Engineer: The target is a DUF6968 domain-containing protein from an unclassified Mesorhizobium, possibly just one domain of it: MAETFIERHFELGSTDEVTARFFRPVKRELDFCCDYEIAWPDKTRRFHAYGIDEVQALTLALRMAHANLLSSPEAKRGEIRWLGSSDLGLPVDSLPNPPSV

The starting design is a 75-residue minibinder: MIEEIKEFIKAVKKLEIKSDKSKQLLNAFKKQAKEFDNFLKDYEEEDDKEVSYDKVSYSYFETFKNFYELIKKNN

A model of the two together, with the target as the first chain:
């Protein structure tokens, strides 16, 4: 099990929480892998981000975790908050969504 | 969008790789593409159809585009 490196705890509704956990990027044979987890009250999902170095892998993991959280029904209902805000304070992708056509 | 991402992945995998650094980048790209396949399987099996995968798909697409630019730059 890789060692947890960084976590953030989010409010989930009034009584629960969801946690994003990021593990120290580890060197593989040809690349780096930064695992992360999103721990919901009833399940934990583990994901992998890959890069050519530790920074690329970590940066991708942070962006991907943000996208995963925002894609959830809980986020769409406004139930996930950080410090009372729906701004989760995680990195966004470098480009915004395209404008509507 | 998912079909556009799949087409992009196929195109990148067909590139002629001329340098060791671009080969390493392509290997990382392929592992990330496998993670995208796992995401797609989870989406098909998701019980709650209110889940929007547009943001995750967009994030994957941006990631694959970034890999492509690095592969080209170093090739």

Where does it sit?

Analyst: Binder helix 2 lies along the target's strand residues His48 to Gly51 and loop residues Leu30, Asp31 and Ile52. Helix 3 meets the target's helical stretch from Gln56 to Ser71 and its loop around Asp93. All structures and outcomes here are model predictions, plausible but untested by experiment.

Engineer: Take the binder mutations K31D/V56A. Lys31 in helix 2 pairs with target Asp31 and touches Tyr50, but lies near positively charged Arg28. Val56 in helix 3 rests on target Ala67 and Asn68.

Analyst: Predicted binding is essentially unchanged, so the starting design remains the baseline. The binder's new aspartate pairs with target Arg28, and Ala56 makes a backbone hydrogen bond to target Asp93. These may simply offset the lost contacts.

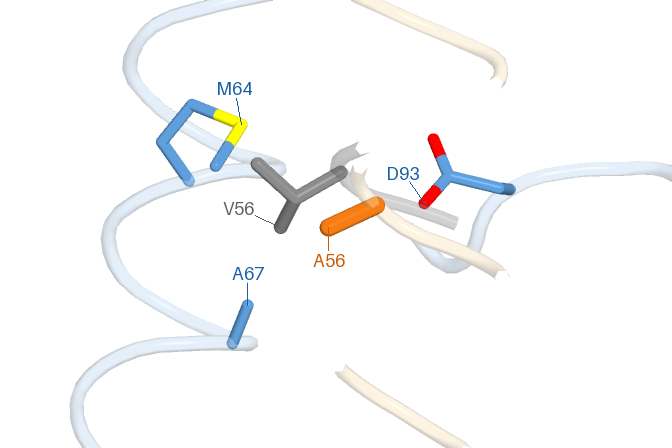
V56A near target Met64, Ala67 and Asp93, with the old side chain gray, the new one orange and target residues blue. Here and below, any dashes link polar atoms that lie close in one sampled model; the text counts only contacts that most of the models share.

Engineer: What about S59V? This helix 3 serine hydrogen-bonds to target Asp93.

Analyst: It is predicted to strengthen binding and becomes the baseline. Val59 nestles against target Arg63 and Met64, suggesting that nonpolar contact is worth more here than the hydrogen bond.

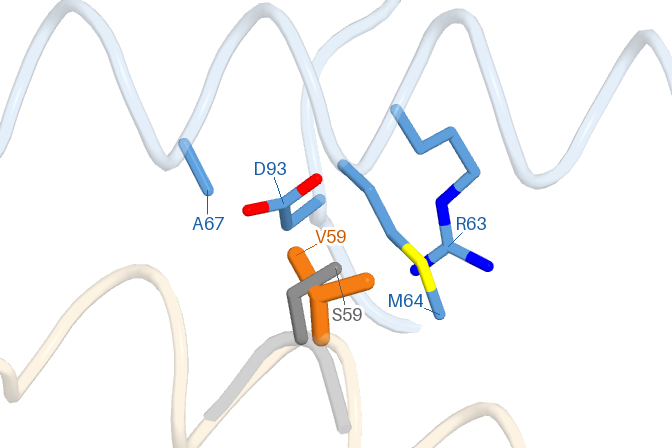
S59V with target Arg63, Met64, Ala67 and Asp93.

Engineer: And S52E/V56Y? Loop residue Ser52 bonds through the backbone to target Ser71, while Val56 sits on target Ala67 and Asn68.

Analyst: A predicted loss, so neither is kept. Glu52 touches target Lys76 without the Ser71 bonds, and Tyr56 lies on target Leu70 and Ser71 instead. The ring may be too bulky for valine's spot, though either mutation could be responsible.

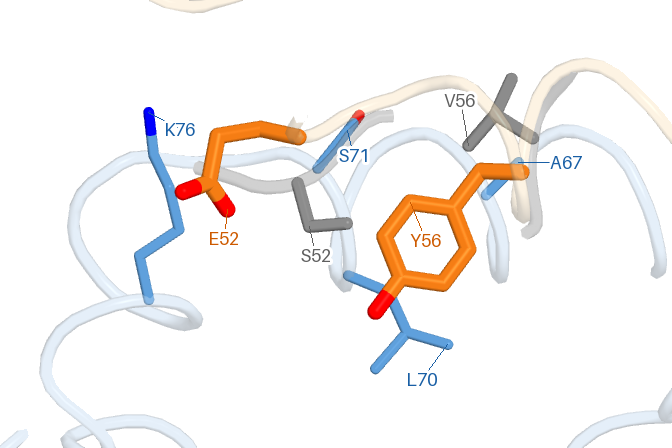
V56Y and S52E with target Ala67, Leu70, Ser71 and Lys76.

Engineer: How does K31H fare, replacing the lysine that contacts target Asp31 and Tyr50?

Analyst: The predicted effect is positive, and it joins the baseline. His31 hydrogen-bonds to target Asp31 and still touches Tyr50. It probably helps to keep both partners without a full positive charge near target Arg28.

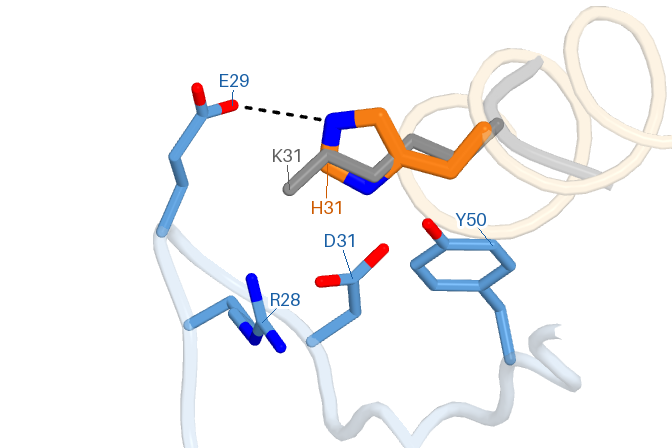
K31H with target Arg28, Glu29, Asp31 and Tyr50.

Engineer: Consider E35S/F67M/L70R. Glu35 in helix 2 touches target His48 and bonds to its backbone. In helix 3, Phe67 rests on target Gln56, which Leu70 just grazes.

Analyst: This variant is predicted to weaken binding sharply and is dropped. Ser35 and Met67 only brush the target, and Arg70 finds no lasting partner. Support probably erodes on both helices, but the blame cannot be divided.

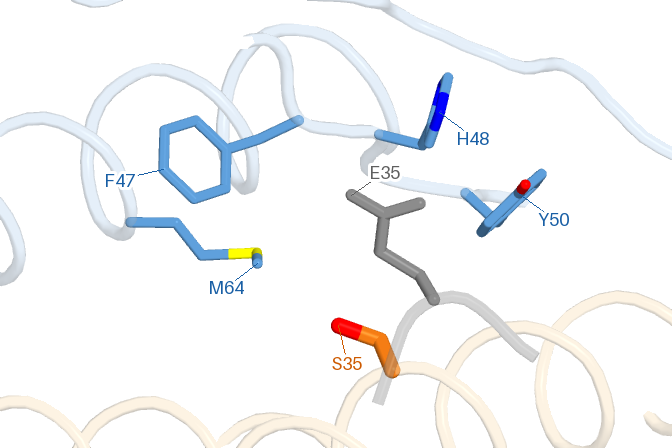
E35S with target Phe47, His48, Tyr50 and Met64.

Engineer: What of L25M/H31Y/D54T? In helix 2, Leu25 touches target Ile52, and His31 engages target Asp31 and Tyr50. Asp54 in helix 3 has no stable target contact.

Analyst: They are predicted to diminish binding, so the baseline stands. Met25 keeps its contact and Thr54 gains none. Tyr31 still meets target Tyr50 but loses the Asp31 hydrogen bond, a plausible though unisolated cause.

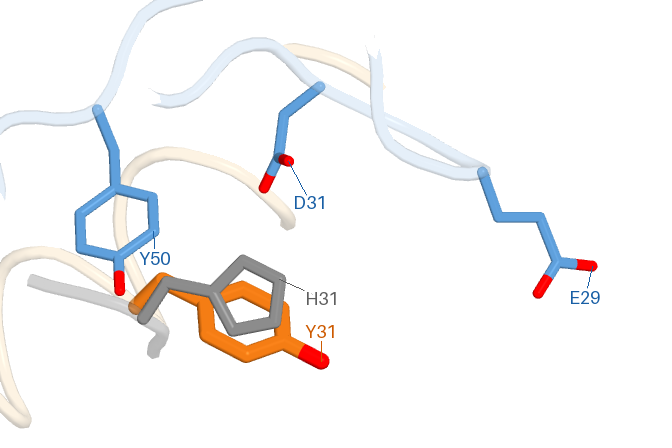
H31Y with target Glu29, Asp31 and Tyr50.

Engineer: And N66E? Asn66 in helix 3 hardly reaches target Gln56.

Analyst: The predicted effect is neutral, and it is not adopted. Glu66 forms a salt bridge with target Arg63, while binder Lys55 leaves target Ala67. The cost of displacing water may cancel the bridge's benefit.

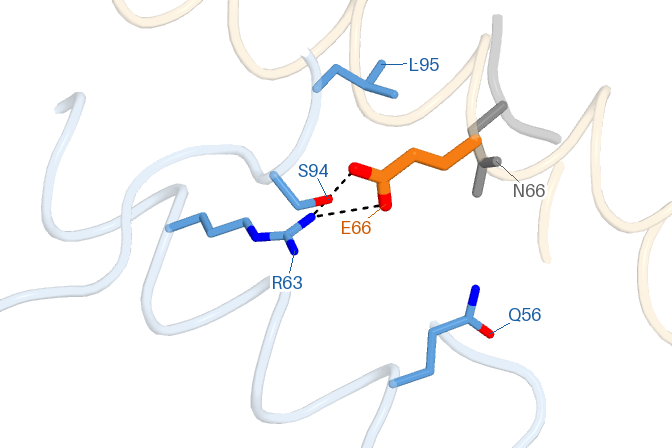
N66E with target Gln56, Arg63, Ser94 and Leu95.

Engineer: Suppose it comes as V51A/T63A/N66E. Loop residue Val51 has no steady partner in this baseline, Thr63 in helix 3 lies on target Leu60, and Asn66 skims target Gln56.

Analyst: That is a predicted gain, and all three carry forward. Ala51 brushes target Lys76, Ala63 stays on target Leu60, and Glu66 pairs with target Arg63. Since N66E alone is neutral, the alanines or the combination probably matter. Alanine favors helices and may suit the leucine better than polar threonine.

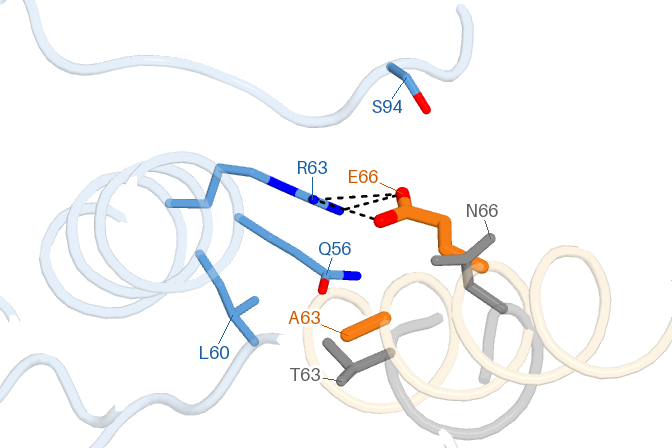
T63A and N66E with target Gln56, Leu60, Arg63 and Ser94.

Engineer: What does S52N do to the loop's backbone bond with target Ser71?

Analyst: Predicted binding holds level, so Ser52 stays. Asn52 also bonds to target Ser71 through the backbone, which may explain why either small polar residue serves.

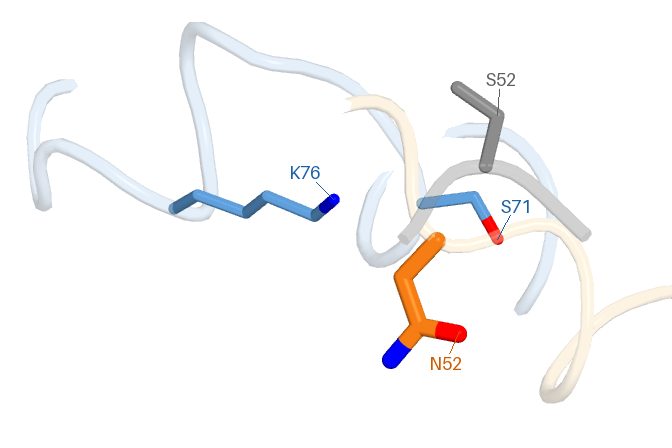
S52N with target Ser71 and Lys76.

Engineer: How about D48E? Loop residue Asp48 makes no lasting target contact.

Analyst: There is no appreciable predicted change, and it is left out. The longer Glu48 reaches target Lys43, but a salt bridge from a loop at the rim probably contributes little.

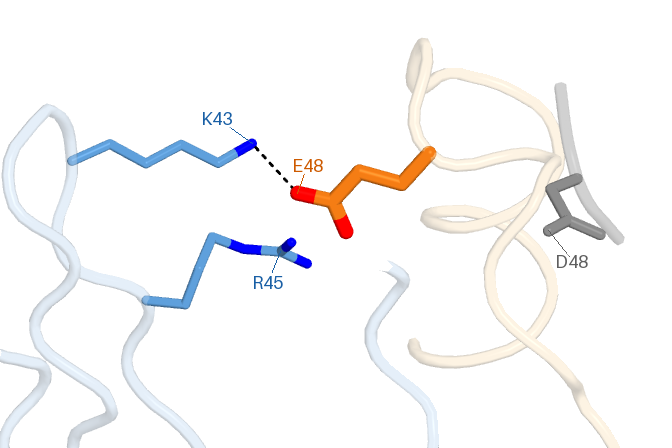
D48E with target Lys43 and Arg45.

Engineer: Now A28R/E35S/V56S. Ala28 in helix 2 sits against target Asp31 and Gly51, Glu35 holds target His48, and Val56 covers target Ala67 and Asn68.

Analyst: A large predicted loss, and the variant is discarded. The binder has no reliable modelled placement, so new contacts cannot be read. Arginine may not fit alanine's space, and the serines may strip away packing.

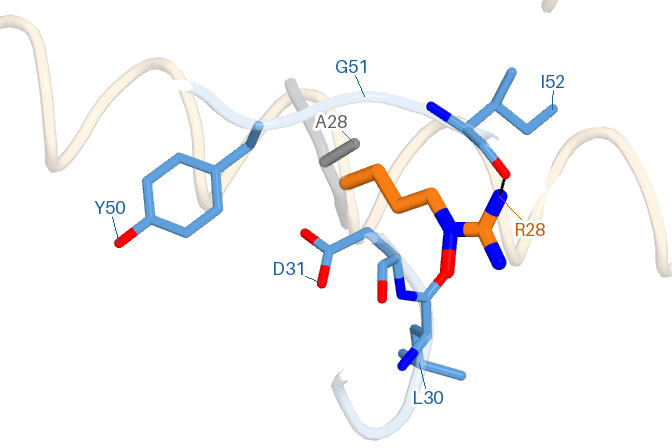
A28R with target Leu30, Asp31, Tyr50, Gly51 and Ile52.

Engineer: What happens with F67Y/L70N? Phe67 leans on target Gln56, and Leu70 only skims it.

Analyst: The predicted effect is strongly negative, so both are rejected. Tyr67 bonds to the backbone of target Tyr50, Asn70 has no steady partner, and binder helix 2 loses contacts with target Gly51, Ile52 and His48. The hydroxyl may displace that helix, or the leucine may support the binder's fold.

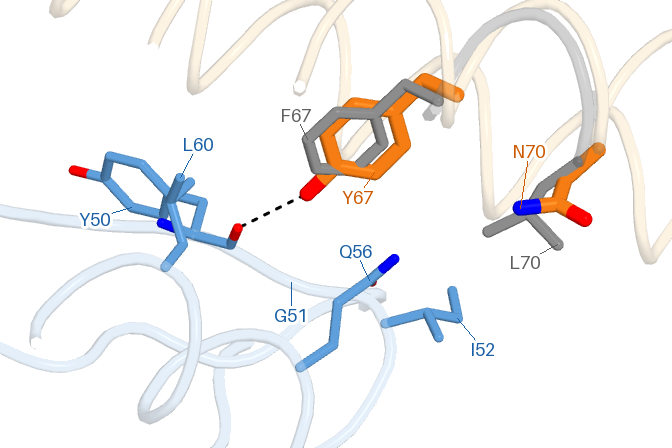
F67Y and L70N with target Tyr50, Gly51, Ile52, Gln56 and Leu60.

Engineer: And D42N? Asp42 in helix 2 forms a salt bridge with target Arg45.

Analyst: Predicted binding barely moves, and Asp42 stays. Asn42 loses the bridge, but binder Glu46 picks up target Arg45 and Lys43, apparently compensating.

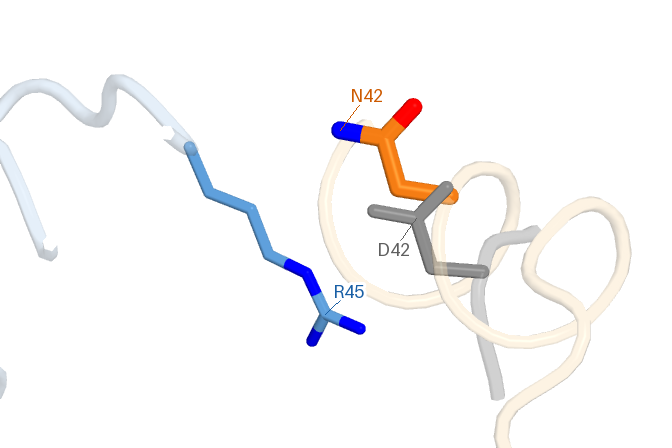
D42N with target Arg45.

Engineer: Take N27S/E62N. Asn27 in helix 2 touches target Leu30 and hydrogen-bonds to Asp31. Glu62 in helix 3 now only grazes target Arg63.

Analyst: The pair is predicted to boost binding and enters the baseline. Ser27 keeps both contacts, and Asn62 hydrogen-bonds to target Asp93. Binder Ala28 also gains target Tyr50, and Val59 gains target Asp93. A neutral donor plausibly suits that aspartate better than another acid, though neither mutation is isolated.

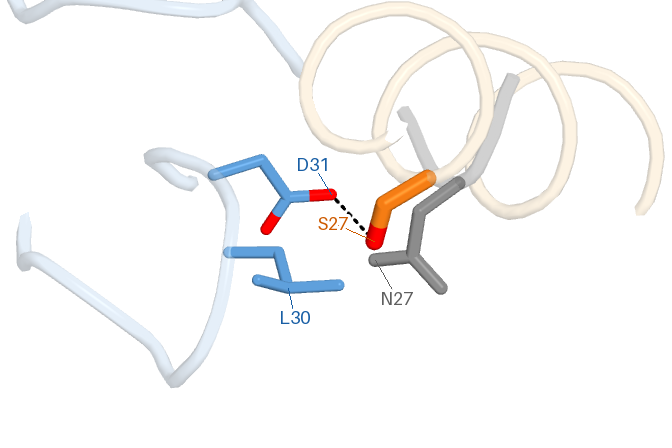
N27S with target Leu30 and Asp31.

Engineer: What about A28S/E35P? Ala28 contacts target Asp31, Tyr50 and Gly51, while Glu35 lies on target His48 and Tyr50.

Analyst: These are predicted to diminish binding greatly and are not kept. Ser28 retains only target Asp31, and Pro35 only target Tyr50. Proline probably distorts helix 2, and serine may be too polar for its snug spot.

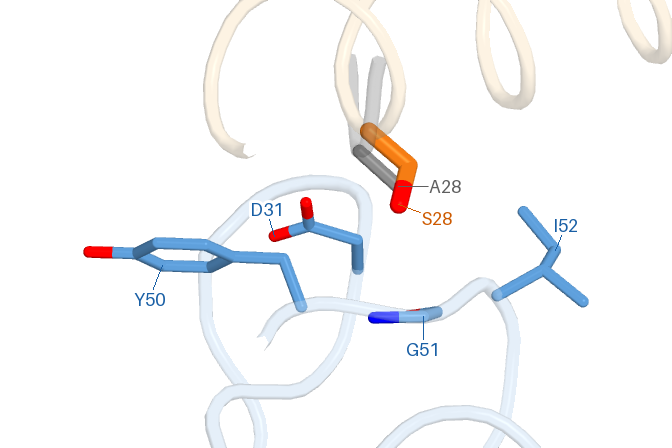
A28S with target Asp31, Tyr50, Gly51 and Ile52.

Engineer: And Q24R? Gln24 in helix 2 lies across target Leu30 and Ile52.

Analyst: Neither a gain nor a loss is predicted, so the baseline holds. Arg24 covers the same residues, suggesting that the side chain's carbon stem matters more than its tip.

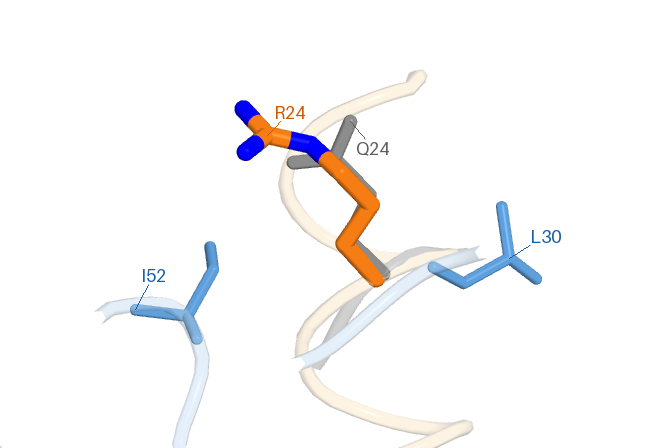
Q24R with target Leu30 and Ile52.

Engineer: How does K21R do? Lys21 in helix 2 makes glancing contact with target Ile52.

Analyst: It leaves predicted binding about the same and is passed over. Arg21 rests more fully on target Ile52, but probably too peripherally to matter.

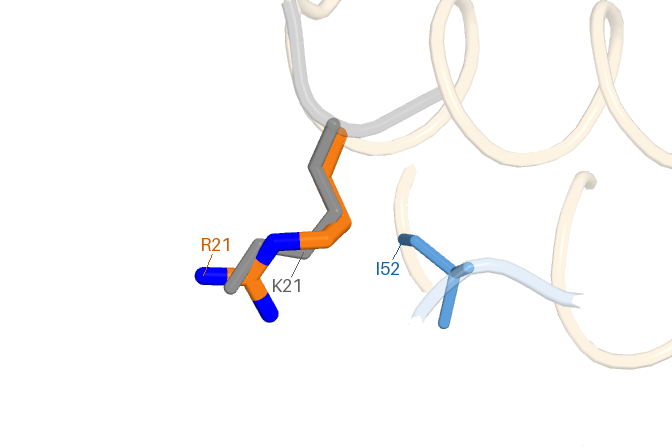
K21R with target Ile52.

Engineer: Consider Q24I/Q32F/L70T. Gln24 touches target Leu30 and Ile52. Gln32 in helix 2 bonds to the backbone of target Tyr50 and touches Leu60. Leu70 grazes target Gln56.

Analyst: The predicted loss is large, and the baseline remains. Ile24 trades target Leu30 for Asp31, and Thr70 has no stable contact. Phe32 spreads over target Ala49, Tyr50, Leu60 and Met64 but cannot make the hydrogen bond, while binder Ala63 loses target Leu60. Crowding and an unpaired backbone group may outweigh the added packing, though the other mutations could contribute.

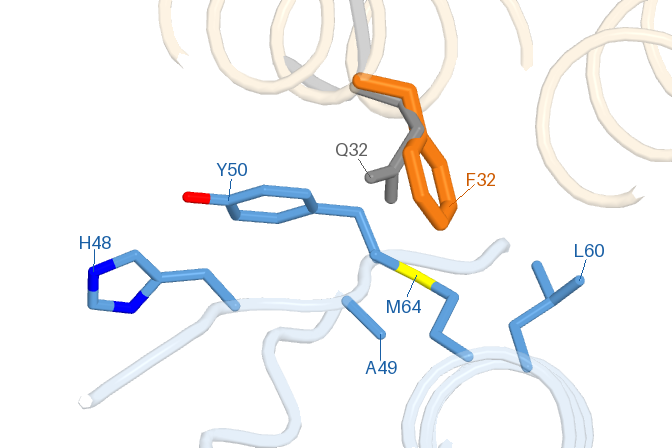
Q32F with target His48, Ala49, Tyr50, Leu60 and Met64.

Engineer: Which design is best overall?

Analyst: The one carrying N27S/K31H/V51A/S59V/E62N/T63A/N66E, with a large predicted gain over the start and a confidently modelled interface: MIEEIKEFIKAVKKLEIKSDKSKQLLSAFKHQAKEFDNFLKDYEEEDDKEASYDKVSYVYFNAFKEFYELIKKNN

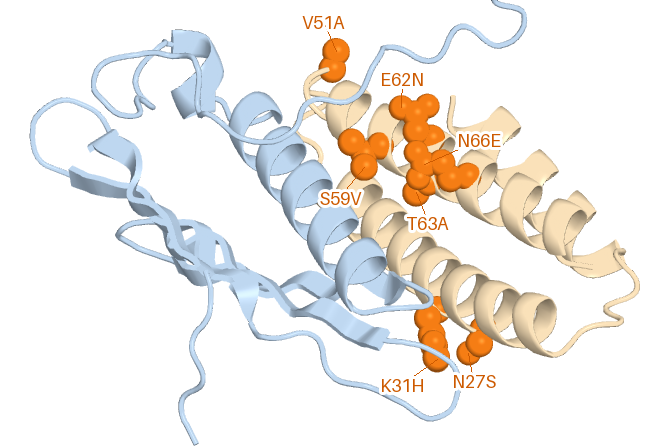
The final complex, with the target pale blue, the binder pale orange and side chains that differ from the start as orange spheres.

Engineer: So what does this target want?

Analyst: On binder helix 2, the predictions favor small Ala28 against target Gly51, hydrogen-bonding Ser27 and His31 at target Asp31, and Gln32 and Glu35 along the target's His48 to Tyr50 strand. On helix 3, they favor compact nonpolar residues at 56, 59 and 63 against the target helix, neutral Asn62 beside target Asp93, and hydrophobic Phe67 and Leu70. Individual changes at binder positions 21, 24, 42, 48 and 66 matter little, even when they add a salt bridge.

The predictions argue against bulk at binder positions 28, 32 and 56, serine or proline at 35, and polar replacements at 70. Those warnings come from combined mutations, so each one remains tentative.